# Designing a nanobody against a DUF7673 protein

The nanobody covers a patch of helices and loops on a DUF7673 domain-containing protein from Pseudomonadota, where aromatic side chains lie among acidic residues and arginines. Nothing here is measured: the structures and all effects on binding are computed.

Target: MIPGTSATTPPQRRPVILHVSFDEAGAAIGRLLAIAMPPTRAAETGASWKVADFLLAWWNGDECGHFPIIHLCNVDAVIAEDMLTIMAYLAQESTTYADAWGYRDAMGDLWVRYRGDPAEAV

Starting nanobody: EVQLVESGGGVVQPGRSLRLSCAASGFTFSKYSMHWVRQAPGKGLEWIGNIKTSGSTNYNPSLKSLVTISRDDSTNTLYLQMNSLRAEDTAIYYCAREKFPSPNPDDIEFSSWGKGTLVTVSS

Numbering is sequential along each chain, without an antibody scheme. Each round alters the parent, the best design so far.

## Round 1: K31R, D107S, E109T

Problem: What happens when CDR1 trades lysine for arginine and CDR3 gives up two acids?

Solution: Predicted binding is stronger, and this design becomes the parent. Binder Arg31 adds a hydrogen bond to the backbone of target Gly116. Binder Asp107 sits near the like-charged target Asp99, whereas its replacement, serine, hydrogen-bonds to that acid, as binder Asn104 now does too. Binder Thr109 swaps a salt bridge to target Arg104 for a hydrogen bond and removes a negative charge near target Asp105. Reduced repulsion probably helps, though no change is tested alone.

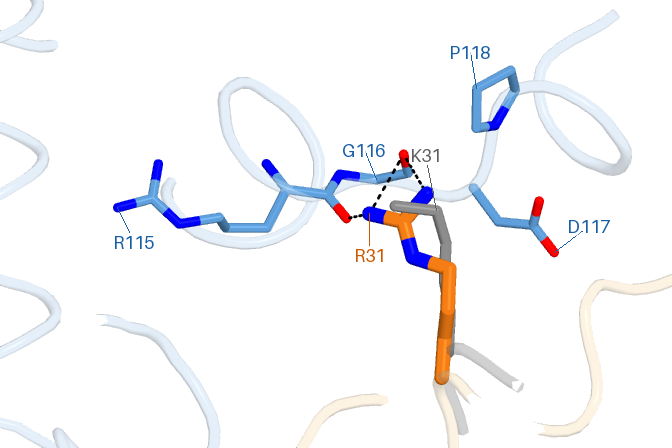
K31R, with the old side chain gray, the new one orange, and target Arg115, Gly116, Asp117 and Pro118 blue. In every panel, a dashed line is a polar contact in that particular model; a bond that most other predictions lack is treated as absent in the text.

## Round 2: R31T

Problem: How does a short threonine compare with this CDR1 arginine?

Solution: Predicted binding is about the same, so the parent stays. Binder Thr31 loses the hydrogen bonds to the backbone of target Arg115 and Gly116 and the packing against Asp117, merely grazing Trp111. Those contacts appear dispensable.

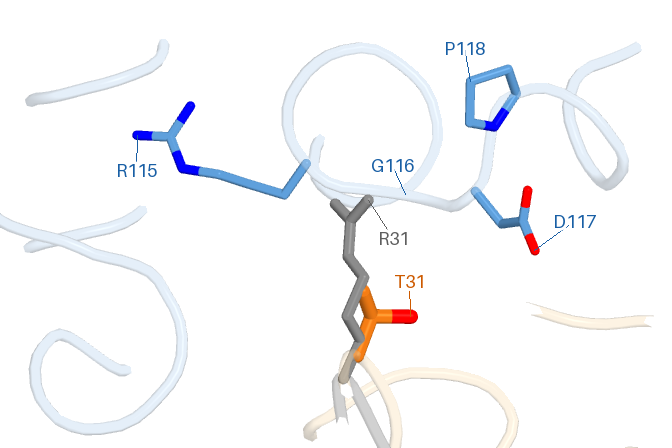
R31T beside target Arg115, Gly116 and Asp117.

## Round 3: S102T

Problem: What does an extra methyl group do in CDR3?

Solution: It makes predicted binding stronger and is carried forward. Like serine, binder Thr102 only brushes target Trp59 and Asn60, now also Asp99. Its neighbour Pro101 gains packing against target Trp59, so the branched side chain may act by shaping the loop.

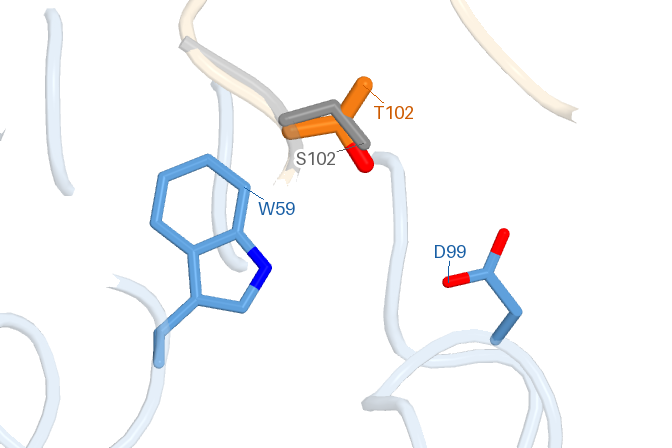
S102T near target Trp59 and Asp99.

## Round 4: T28L, P101Q

Problem: How do leucine in CDR1 and glutamine in CDR3 fare together?

Solution: The pair gives weaker predicted binding and is dropped. Binder Leu28 rests against target Asp117 without threonine's hydrogen bonds. Binder Gln101 keeps proline's contacts with target Asn60 and Trp111 but loses Trp59, Glu63 and Cys64. Either change could be responsible.

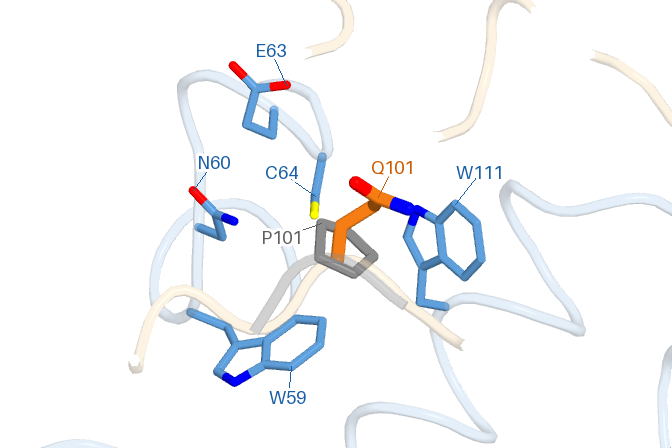
P101Q among target Trp59, Asn60, Glu63, Cys64 and Trp111.

## Round 5: P103L

Problem: What follows when leucine replaces another CDR3 proline?

Solution: Predicted binding is much weaker, and proline stays. Binder Leu103 still meets target Asn60 and Tyr97 but no longer Trp59, and binder Ser107 loses a hydrogen bond to target Arg104. Proline's ring probably supplies a fit and rigidity that leucine lacks.

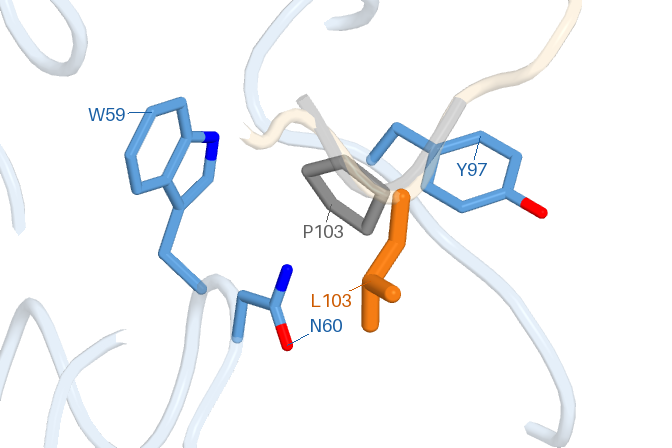
P103L beside target Trp59, Asn60 and Tyr97.

## Round 6: N104G

Problem: What is the effect of removing this CDR3 side chain?

Solution: Glycine leaves predicted binding far weaker and is not kept. The parent's Asn104 lies against target Tyr97 and Asp99 and hydrogen-bonds to the latter. The variant cannot be placed reliably, so lost contacts and a floppier loop are only likely explanations.

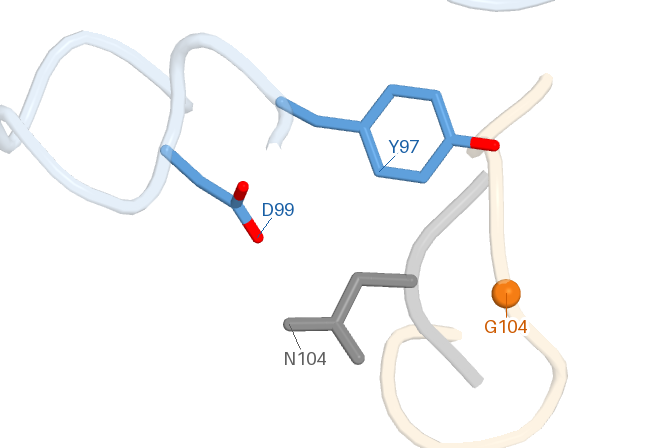
N104G near target Tyr97 and Asp99.

## Round 7: F100W, P101A

Problem: How does CDR3 respond to a larger aromatic followed by alanine?

Solution: Binding is predicted to be much weaker, so the parent stands. Compared with phenylalanine, binder Trp100 gains target Asp105 but loses Trp59. Binder Ala101 gives up proline's packing against target Trp59, Glu63 and Cys64. Binder Thr102 now leans on target Trp59, apparently without compensating. The cost cannot be divided between the changes.

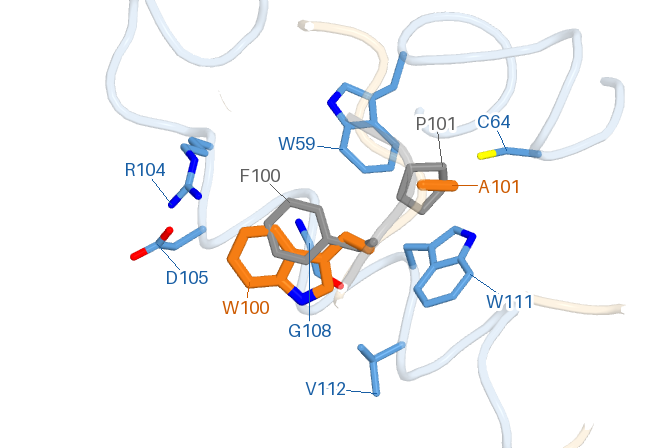
F100W and P101A among target Trp59, Cys64, Arg104, Asp105 and Trp111.

## Round 8: T102A, N104R, S107V

Problem: What comes of replacing three small polar CDR3 residues?

Solution: Far weaker predicted binding results, and all three changes are discarded. The model finds no dependable arrangement for the complex. Valine cannot make the side-chain hydrogen bonds that binder Ser107 offers target Asp99 and Arg104, and arginine may be too long for binder position 104, but individual effects are unknown.

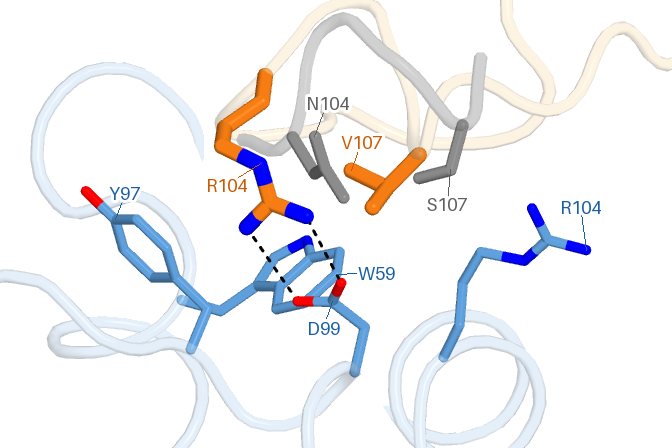
S107V and N104R near target Trp59, Tyr97, Asp99 and Arg104.

## Round 9: F100L

Problem: How does leucine compare with the phenylalanine at this CDR3 position?

Solution: Predicted binding is weaker, so phenylalanine remains. Binder Leu100 keeps target Gly108 and Trp111 but loses Trp59 and Arg104, while binder Pro101 loses target Glu63. The flat ring seems to span this site better.

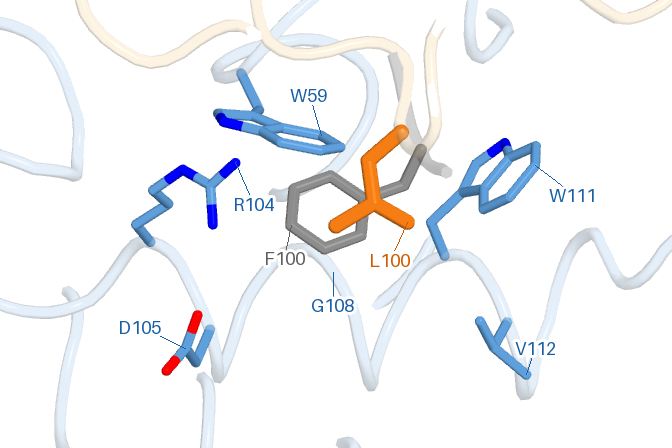
F100L among target Trp59, Arg104, Gly108 and Trp111.

## Round 10: S54T, S111D

Problem: What do threonine in CDR2 and aspartate late in CDR3 do?

Solution: Together they give stronger predicted binding and a new parent. Binder Thr54 skims target Asp62 as well as Glu63, while binder position 111 has no lasting contact before or after. Binder Ser33 gains a hydrogen bond to target Glu63, and binder Ser107 loses one to target Arg104. These contacts do not clearly explain the gain.

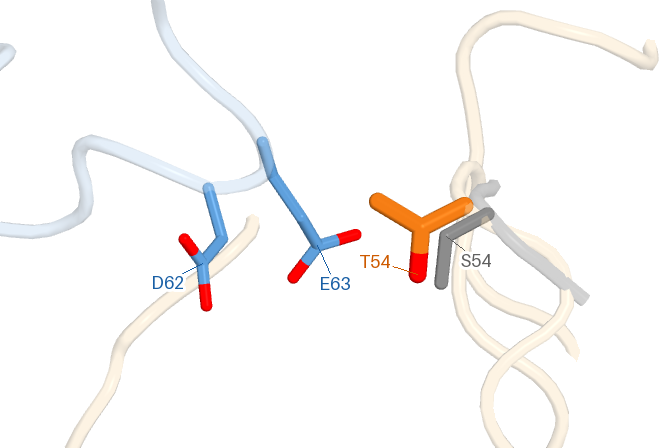
S54T beside target Asp62 and Glu63.

## Round 11: T109W

Problem: What happens with tryptophan at this CDR3 position?

Solution: The change makes predicted binding weaker and is set aside. Binder Trp109 lies against target Arg104, where threonine forms a hydrogen bond. A polar partner appears to suit that arginine better than bulk does here.

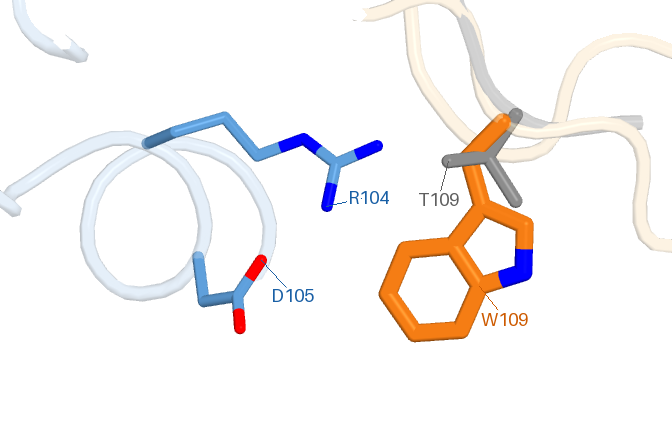
T109W near target Arg104 and Asp105.

## Round 12: S107E, T109E, D111S

Problem: How does CDR3 fare with two new glutamates and one aspartate fewer?

Solution: Predicted binding is much weaker, and the parent is retained. Both glutamates form salt bridges with target Arg104, but target Asp99 loses its hydrogen bond from binder Ser107 and its packing with binder Asn104. Repulsion from target Asp99 and Asp105 may outweigh the bridges, and undoing S111D may also contribute.

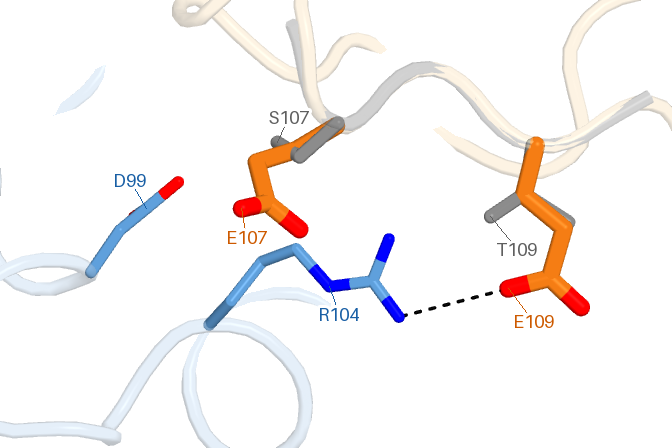
S107E and T109E beside target Asp99 and Arg104.

## Round 13: F100M, P103A

Problem: What if methionine and alanine replace two CDR3 rings?

Solution: This design has far weaker predicted binding and is dropped. Its placement is too uncertain to read contacts from. In the parent, both rings press against target Trp59, so losing that packing is a plausible cause.

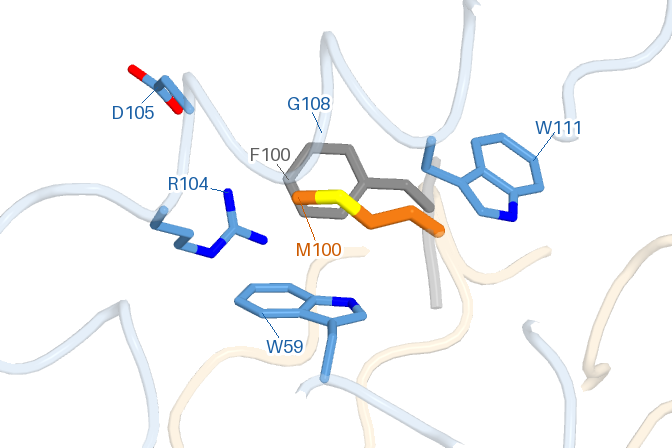
F100M among target Trp59, Arg104, Gly108 and Trp111.

## Round 14: Y32L, K52R, R97D

Problem: What results from one change in each CDR?

Solution: Predicted binding becomes much weaker, and none is kept. No trustworthy structure emerges. The parent's Tyr32 contacts target Trp111, Asp117 and Glu120, its Lys52 rests on target Glu63, and its Arg97 forms a salt bridge with target Glu120. Reversing that arginine's charge could create repulsion, though the other changes may matter too.

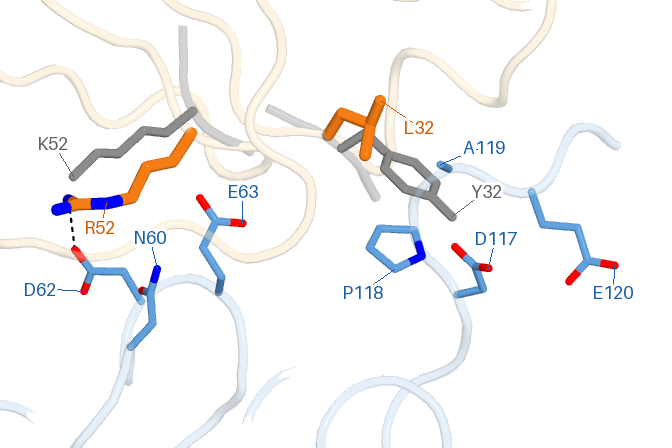
Y32L and K52R near target Glu63, Asp117 and Glu120.

## Round 15: P105T

Problem: How does threonine do in place of this CDR3 proline?

Solution: With threonine, predicted binding is far weaker, so proline stays. Binder position 105 loses its packing against target Tyr97. Binder Asn104 also loses Tyr97 and its hydrogen bond to target Asp99, and binder Pro101 leaves target Trp59, although binder Thr102 gains contacts. Such widespread shifts suggest that this proline organizes the loop.

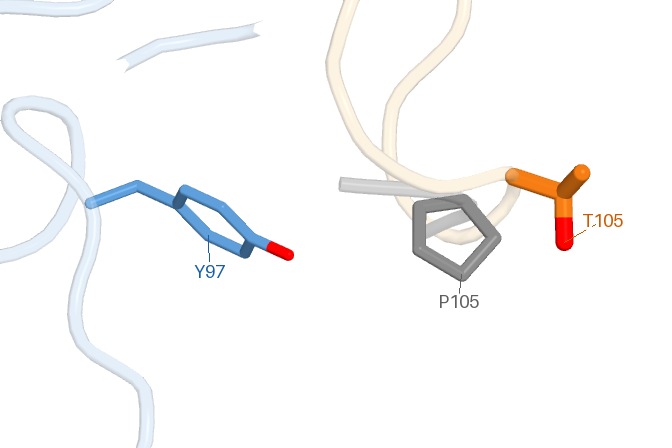
P105T beside target Tyr97.

## The design with K31R, S54T, S102T, D107S, E109T and S111D

The best design comes from round 10. Its predicted binding is much stronger than the starting nanobody's, and its interface is modelled with moderate confidence.

Final nanobody: EVQLVESGGGVVQPGRSLRLSCAASGFTFSRYSMHWVRQAPGKGLEWIGNIKTTGSTNYNPSLKSLVTISRDDSTNTLYLQMNSLRAEDTAIYYCAREKFPTPNPDSITFDSWGKGTLVTVSS

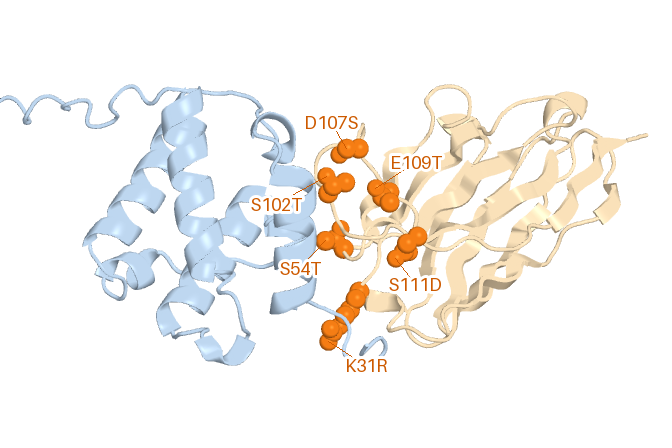
The final complex, with the target pale blue, the binder pale orange and side chains that differ from the start as orange spheres.

## What this target wants from a binder

The predictions favor a CDR3 that fits target Trp59, Tyr97 and Trp111 using binder Phe100 and prolines at 101, 103 and 105, with threonine at 102. Around target Asp99 and Arg104, they prefer neutral hydrogen-bonding partners: binder Asn104, Ser107 and Thr109.

Binder Thr28, Tyr32 and Arg97 offer hydrogen bonds or positive charge to target Asp117 and Glu120 and look worth keeping, as does the Thr54 and Asp111 pair, though this evidence comes from combined changes. Binder position 31 appears tolerant.

The predictions argue against replacing the CDR3 prolines, resizing binder Phe100, adding bulk at 109, or placing acids at both 107 and 109, even when they form salt bridges.